# Shaping a nanobody against an HD domain-containing protein

A tyrosine is the only aromatic residue in this site on an HD domain-containing protein. It sits in a helix beside an arginine, on a surface that mixes acidic side chains with aliphatic ones. The binder is a nanobody (VHH) of 121 residues. All structures and outcomes here are computed, and no affinity has been measured.

Target sequence: MPANIPSLPFEVETELERAIISDLDWLAGANWGEPRPGHPEGTIKSHIAEVLSNVDKYYLDNSYRESLRLIALVHDTFKHQVDESLPRSGENHHAMRARRFAERYLDHETDDAILEIIELHDEAYNSWQRGNRDGRWDKAEERATRLLSRLGDSLPLYLAFYQCDNETGDKDQSNLEWFREFVDSVRKEEK

Starting nanobody: QVQLQESGGGLVQAGGSLRLSCAASRSISSANLLNWYRQPPGMQRELVATIALDDYTNYADSVKGRFTISRDRARNTVYLQMNSLKPEDTGVYYCNAVFFSVSKKDADEYWGQGTQVTVSS

This is the structural model for those sequences.
Amino acid sequence: MPANIPSLPFEVETELERAIISDLDWLAGANWGEPRPGHPEGTIKSHIAEVLSNVDKYYLDNSYRESLRLIALVHDTFKHQVDESLPRSGENHHAMRARRFAERYLDHETDDAILEIIELHDEAYNSWQRGNRDGRWDKAEERATRLLSRLGDSLPLYLAFYQCDNETGDKDQSNLEWFREFVDSVRKEEK
Amino acid sequence: QVQLQESGGGLVQAGGSLRLSCAASRSISSANLLNWYRQPPGMQRELVATIALDDYTNYADSVKGRFTISRDRARNTVYLQMNSLKPEDTGVYYCNAVFFSVSKKDADEYWGQGTQVTVSS
């Protein structure tokens, strides 16, 4: 008997999306999570639904839409696999685990922007936190500069995803506003 | 278009082994899924083994531990090593390649013509 796929708070639109949500590793991660500050919705699948709603709000008739949907489905879905006994870095970081999962279905040569954004999706926030939490705005800008260098031509898609992801739950928007201002300042100085 | 051709089937005694091959007419290194299916006599086709783009593998419970899927990217060939064969493994074995698209609704799927495997007691 085929396994029942639990109901999701959103619909999939492509055979690739259907393959992802049918993957047992994905399903385990999508059902994981509890309500917490910044994430009152609790589960990963509820968060994904909010992100997808924002994708339709801002990017419904945009060439980014399909890429944003894939990033949304995968970006946070592997937090349940982080080993609490190890540092949250490298292969033990949820973003890297999400990238490794995505590589099961996505090709480096054609889908590199999607894979990079999945891996880097927290880096703008992490950069801002060096200033906001640690008082080291010099380090925040150094980290954000490295992020921009790595993203290259993928930066517009990254910004689109960051907006869709950050405008969820009860999250404050100061980090997104800071990052946008930082990007603008770098572009003006290069001119 | 991809053409797939299976080989290596035949008659074998229970407990024996066979190695199936599936040759592709062009590169399948970017195929998102490569599958072996089988159709037992009088039954529906069923999935046996999968190898994904990153070489992640998955198996039907009935063959787990006995069958191994692999690929040779340079030769555009997928293999199924079948060990400890049972009469219940009898059927036509099909190779299948699936190409997903980020933007297209439907996948592109390609099927081989099948190769007969018969396991006698």

Numbering is sequential along each chain and follows no antibody scheme. The starting design is the first working design, and each mutant is made from the working design of the moment.

## Mutant 1: positions 53 and 102

Per the model, changing leucine 53 to arginine and valine 102 to leucine probably lowers affinity. In CDR2, Leu53 rests against the target's Leu106 and Asp107; arginine forms a salt bridge with Asp107 but gives up Leu106. In CDR3, Leu102 meets the same target residues as valine: Glu66, Leu70 and Ile114. Lost hydrophobic contact or a poorer fit at 102 could be responsible. Neither change is kept.

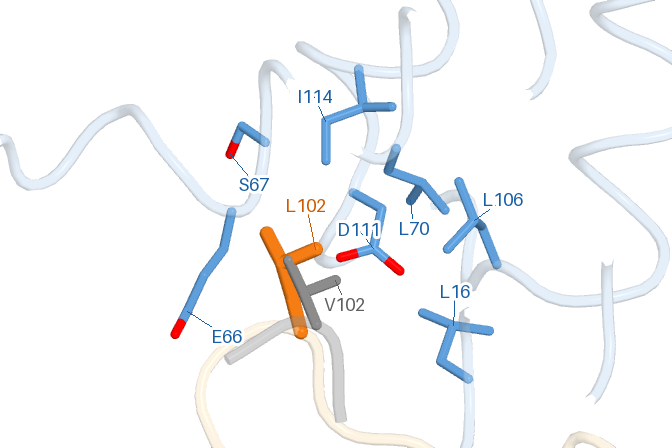
Valine 102 to leucine near the target's Glu66, Leu70 and Ile114, with the old side chain gray, the new one orange and target residues blue. These views use one predicted model apiece and draw its polar contacts as dashes; some don't hold up in repeat predictions, and the text doesn't count them.

## Mutant 2: positions 102 and 103

Changing valine 102 to lysine and serine 103 to lysine produces much looser predicted binding than the working design. Lys102 abandons valine's partners, instead touching the target's Leu16 and pairing with its Asp111. Lys103 adds contact with the target's Glu66. These gains seem a poor exchange for a nonpolar side chain seated against Leu70 and Ile114, and the mutant is dropped.

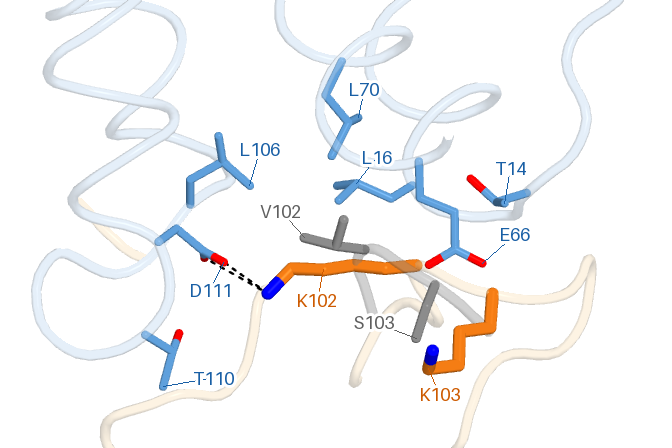
Valine 102 to lysine and serine 103 to lysine, with the target's Leu16, Glu66, Leu70 and Asp111.

## Mutant 3: position 105

Consider lysine 105 to serine, which tends to worsen modelled binding. Both residues make the same backbone-to-backbone hydrogen bond from CDR3 to the target's Glu15, so the contacts do not explain the loss. Lysine stays.

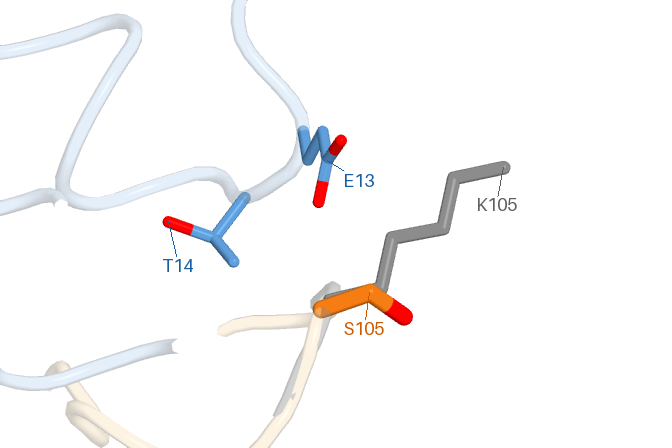
Lysine 105 to serine beside the target's Glu13 and Thr14.

## Mutant 4: positions 53 and 54

Changing leucine 53 to arginine and aspartate 54 to glutamate is expected to lower binding. Arg53 again bridges to the target's Asp107 and loses Leu106, while gaining contact and a backbone hydrogen bond with Arg104. Glu54 keeps the target's Glu103 but lets go of Arg104. The binder's Leu33 also reaches the target's Tyr105. The new contacts apparently fail to offset the losses, and the working design stands.

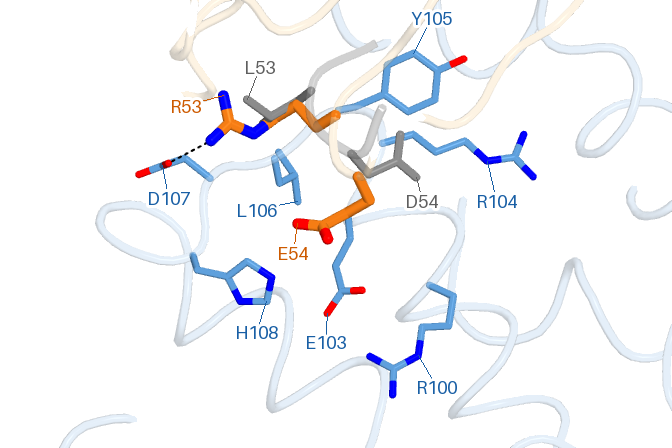
Leucine 53 to arginine and aspartate 54 to glutamate, with the target's Glu103, Arg104, Leu106 and Asp107.

## Mutant 5: position 52

Per the model, alanine 52 to phenylalanine probably boosts affinity. The alanine, in CDR2, only grazes the target's Arg104, whereas the ring lies against both Arg104 and Tyr105. Aromatic faces pair well with guanidinium groups and other rings, which plausibly explains the gain. Phe52 enters the working design.

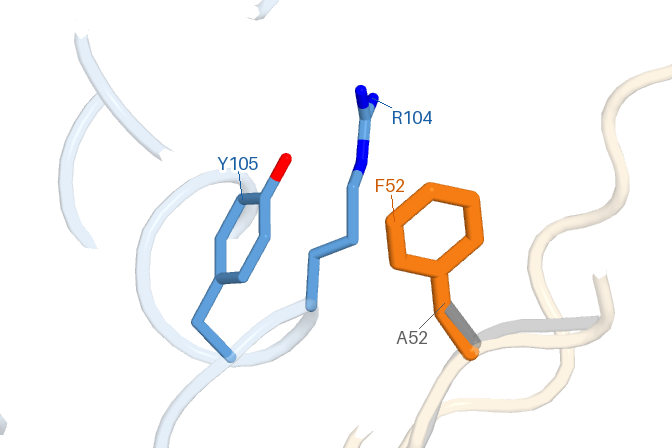
Alanine 52 to phenylalanine, with the target's Arg104 and Tyr105.

## Mutant 6: positions 54 and 105

Compared with the working design, changing aspartate 54 to asparagine and lysine 105 to proline produces tighter predicted binding. Asn54 retains the target's Glu103 and Arg104 without placing a negative charge beside the glutamate. Pro105 preserves the backbone hydrogen bond to the target's Glu15, and the binder's Asp106 no longer sits close to that like charge. Reduced repulsion or a stiffer CDR3 may help, but neither change can be credited alone. Both are carried forward.

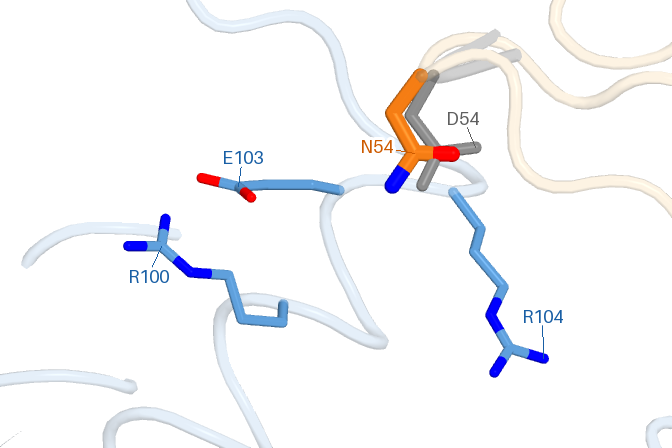
Aspartate 54 to asparagine, with the target's Arg100, Glu103 and Arg104.

## Mutant 7: positions 56 and 101

Consider tyrosine 56 to lysine with serine 101 to aspartate, a pair that greatly worsens modelled binding. In CDR2, Tyr56 lies against the target's Arg104 and hydrogen-bonds to its Asp25; lysine loses that bond and sets a positive charge beside the arginine. Asp101 loses serine's faint contact with the target's Leu16. Elsewhere, the binder's Leu33 replaces Phe100 against the target's Tyr105, and its Asp106 again approaches Glu15. Like charges at two places probably contribute, and the pair is discarded.

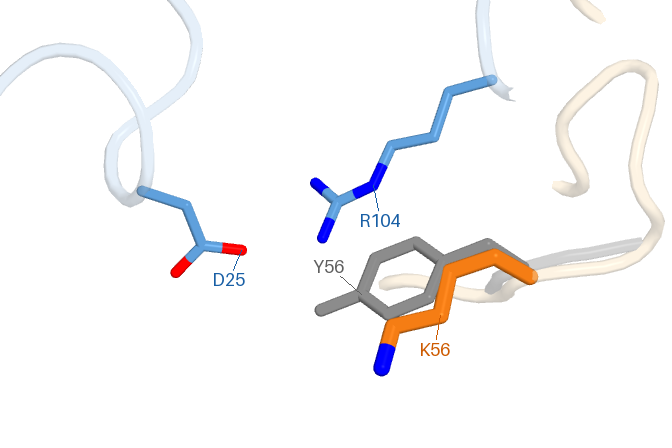
Tyrosine 56 to lysine, with the target's Asp25 and Arg104.

## Mutant 8: position 53

Introducing the change of leucine 53 to phenylalanine is expected to lower binding. Both residues touch the target's Leu106 and Asp107 and form a backbone hydrogen bond with its Arg104, so the contacts give no reason. Since both Arg53 mutants also fall behind, leucine's size and shape may suit this spot. It is retained.

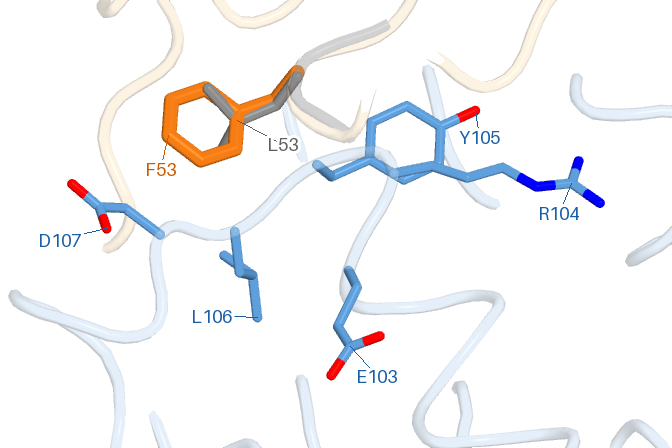
Leucine 53 to phenylalanine, with the target's Arg104, Leu106 and Asp107.

## Mutant 9: position 101

Per the model, serine 101 to phenylalanine probably does not alter affinity. Either side chain merely brushes the target's Leu16, suggesting that the ring finds little surface to bury. Serine remains.

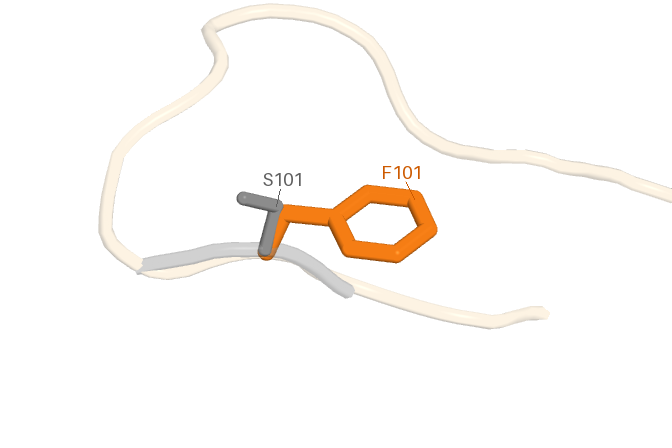
Serine 101 to phenylalanine, with no target residue near enough to be drawn.

## Mutant 10: position 52

Changing phenylalanine 52 to leucine produces far looser predicted binding than the working design. Leucine still reaches the target's Arg104 and Tyr105, but the binder's Phe100 loses its contact with that tyrosine. Together with the alanine result, this suggests that a flat aromatic face matters here beyond simple hydrophobicity. Phe52 stays.

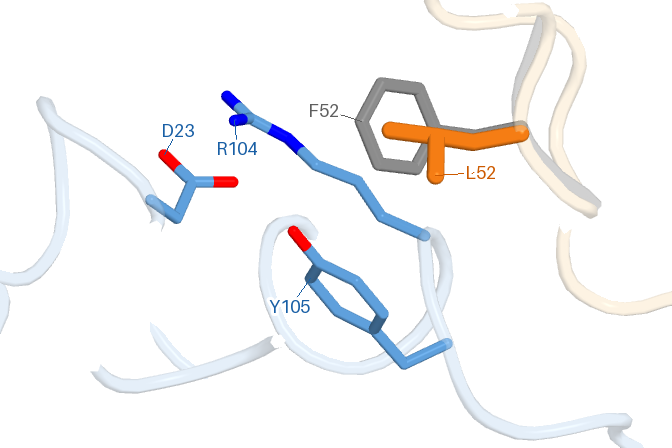
Phenylalanine 52 to leucine, with the target's Asp23, Arg104 and Tyr105.

## Mutant 11: positions 52 and 100

Consider phenylalanine 52 to tyrosine with phenylalanine 100 to proline, which together sharply worsen modelled binding. In the working design, Phe52 covers the target's Arg104 and Tyr105, and Phe100 in CDR3 spans its Glu15, Leu16, Ala19 and Tyr105. The mutant cannot be placed reliably on the target, so its contacts are unknown. Proline may distort the loop, or the added hydroxyl may not fit. Neither is adopted.

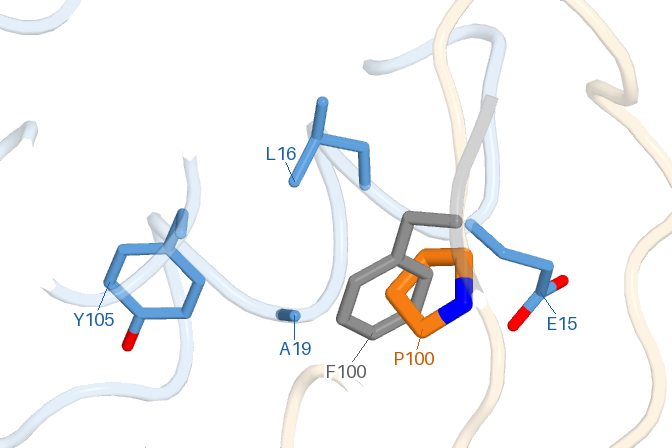
Phenylalanine 100 to proline, with the target's Glu15, Leu16, Ala19 and Tyr105.

## Mutant 12: positions 100 and 101

Changing phenylalanine 100 to leucine and serine 101 to tyrosine is expected to raise binding. Leu100 keeps the target's Glu15 and Leu16 but gives up Ala19 and Tyr105, while Tyr101 only skims Thr14 and Leu16. These contacts do not account for the gain. Phenylalanine at 101 makes little difference in mutant 9, which hints at a role for Leu100 without isolating it. Both changes join the working design.

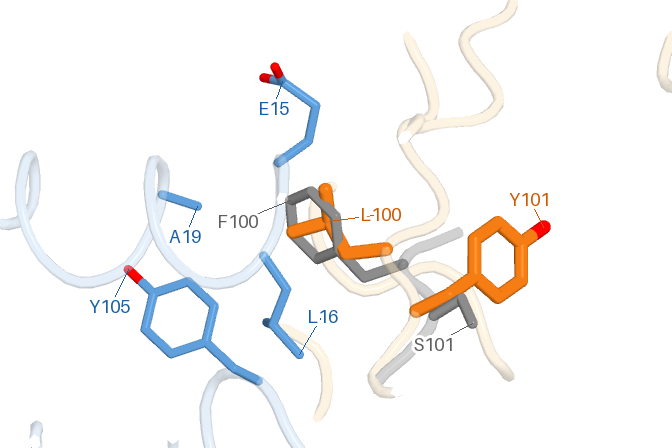
Phenylalanine 100 to leucine and serine 101 to tyrosine, with the target's Glu15, Leu16, Ala19 and Tyr105.

## Mutant 13: positions 56 and 106

Per the model, changing tyrosine 56 to arginine and aspartate 106 to histidine probably lowers affinity. Arg56 has no stable partner, whereas tyrosine leans on the target's Arg104. At 106 in CDR3, both side chains remain marginal to the target's Glu15. The lost ring is the likelier cause, and the mutant is set aside.

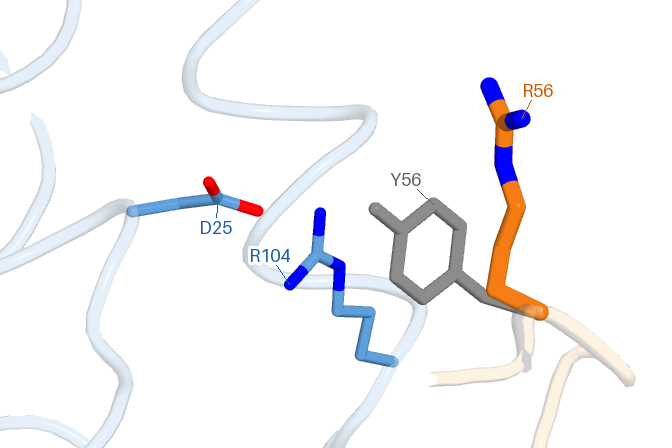
Tyrosine 56 to arginine, with the target's Asp25 and Arg104.

## Mutant 14: positions 54 and 101

Against the working design, changing asparagine 54 to tyrosine and tyrosine 101 to arginine produces much looser predicted binding. Tyr54 keeps the target's Glu103 but leaves Arg104, reaching Asp107 and His108 and hydrogen-bonding to the former and to the latter's backbone. Arg101 just grazes the target's Leu16, and the binder's Leu33 meets the target's Tyr105. The added bonds make the loss hard to explain, although Glu54 also leaves Arg104 in a mutant that falls behind. Both changes are dropped.

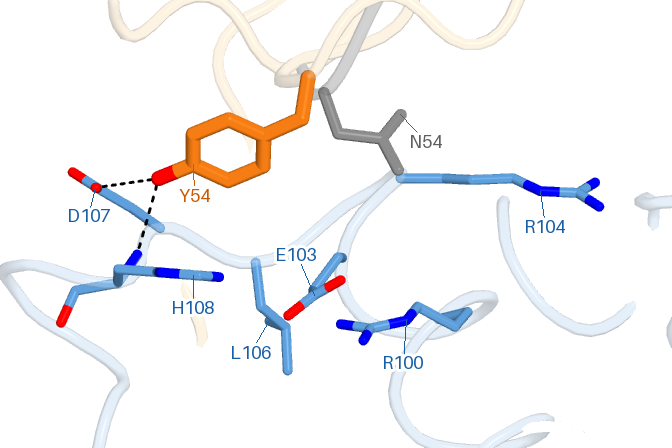
Asparagine 54 to tyrosine, with the target's Glu103, Arg104, Asp107 and His108.

## Mutant 15: positions 32 and 106

Consider asparagine 32 to valine with aspartate 106 to arginine, which tend to leave modelled binding alone. In CDR1, Asn32 hydrogen-bonds to the backbone of the target's Tyr105; valine substitutes a nonpolar contact with the same residue, perhaps an even trade. Arg106 stays peripheral to the target's Glu15 and forms no salt bridge. The working design is unchanged.

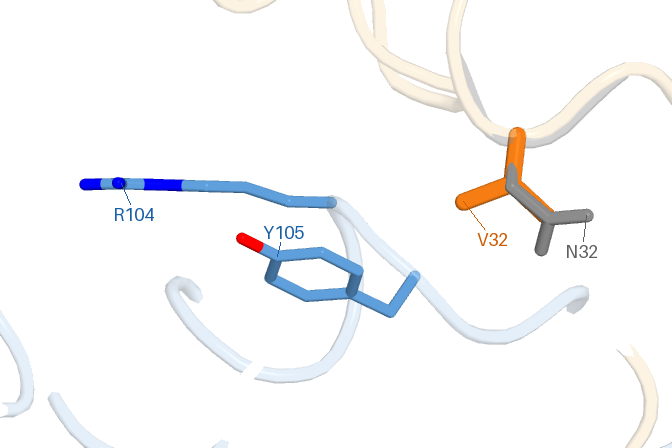
Asparagine 32 to valine, with the target's Arg104 and Tyr105.

## Mutant 16: position 56

Introducing the change of tyrosine 56 to leucine is expected to lower binding. Leucine scarcely reaches the target's Arg104, against which the ring rests. Because this change adds no charge, it suggests that losing the ring also matters in the lysine and arginine mutants. Tyr56 is kept.

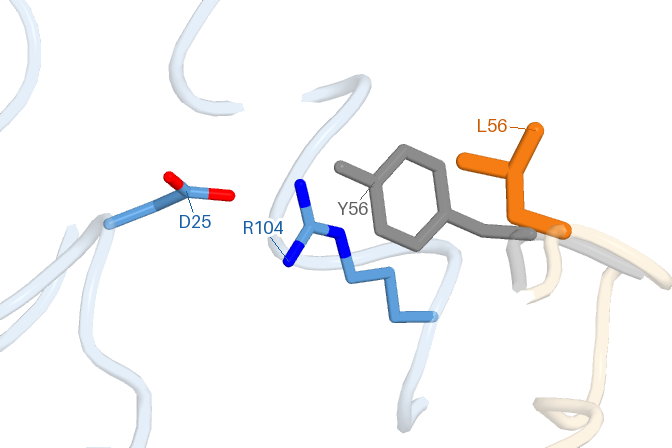
Tyrosine 56 to leucine, with the target's Asp25 and Arg104.

## The resulting design

Mutant 12 is the best overall, carrying Phe52, Asn54, Leu100, Tyr101 and Pro105. Its interface is modelled with confidence, and it is predicted to bind far better than the starting nanobody.

Final sequence: QVQLQESGGGLVQAGGSLRLSCAASRSISSANLLNWYRQPPGMQRELVATIFLNDYTNYADSVKGRFTISRDRARNTVYLQMNSLKPEDTGVYYCNAVFLYVSKPDADEYWGQGTQVTVSS

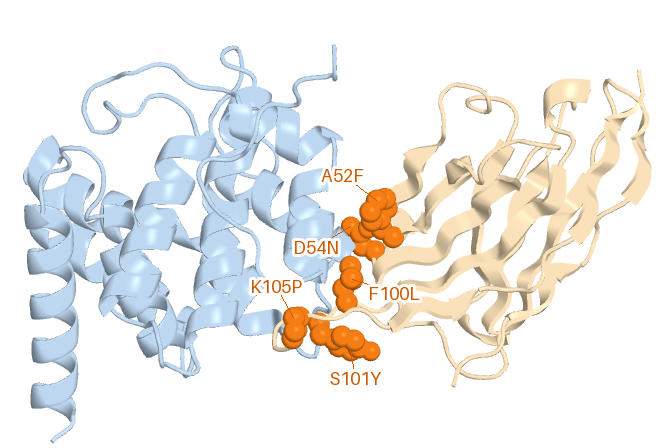
The whole final complex, with the target pale blue, the binder pale orange and side chains that differ from the start as orange spheres.

## What this target wants

Around the target's Arg104 and Tyr105, the predictions favor aromatic side chains in CDR2: phenylalanine at binder position 52 and tyrosine at 56. Between them, they favor leucine at 53, against the target's Leu106, and a compact, neutral asparagine at 54, though the latter is supported only in combination. The binder's Asn32 bonds to the target's Tyr105 backbone, but appears replaceable.

In CDR3, the predictions favor valine at 102, against the target's Leu70 and Ile114. Leu100 covers the target's Glu15 and Leu16, and Pro105 keeps the backbone bond to Glu15 while touching Thr14; each is favored as part of a pair. Binder positions 101 and 106 make little direct contact.

The predictions argue against aliphatic or positive replacements for the CDR2 rings, a larger residue at 53 and serine at 105. Proline at 100 and charges at 101 are suspect, though tested only alongside other changes. Above all, they discourage giving up a nonpolar contact to gain a salt bridge: every mutant here that makes that trade is predicted to bind less well.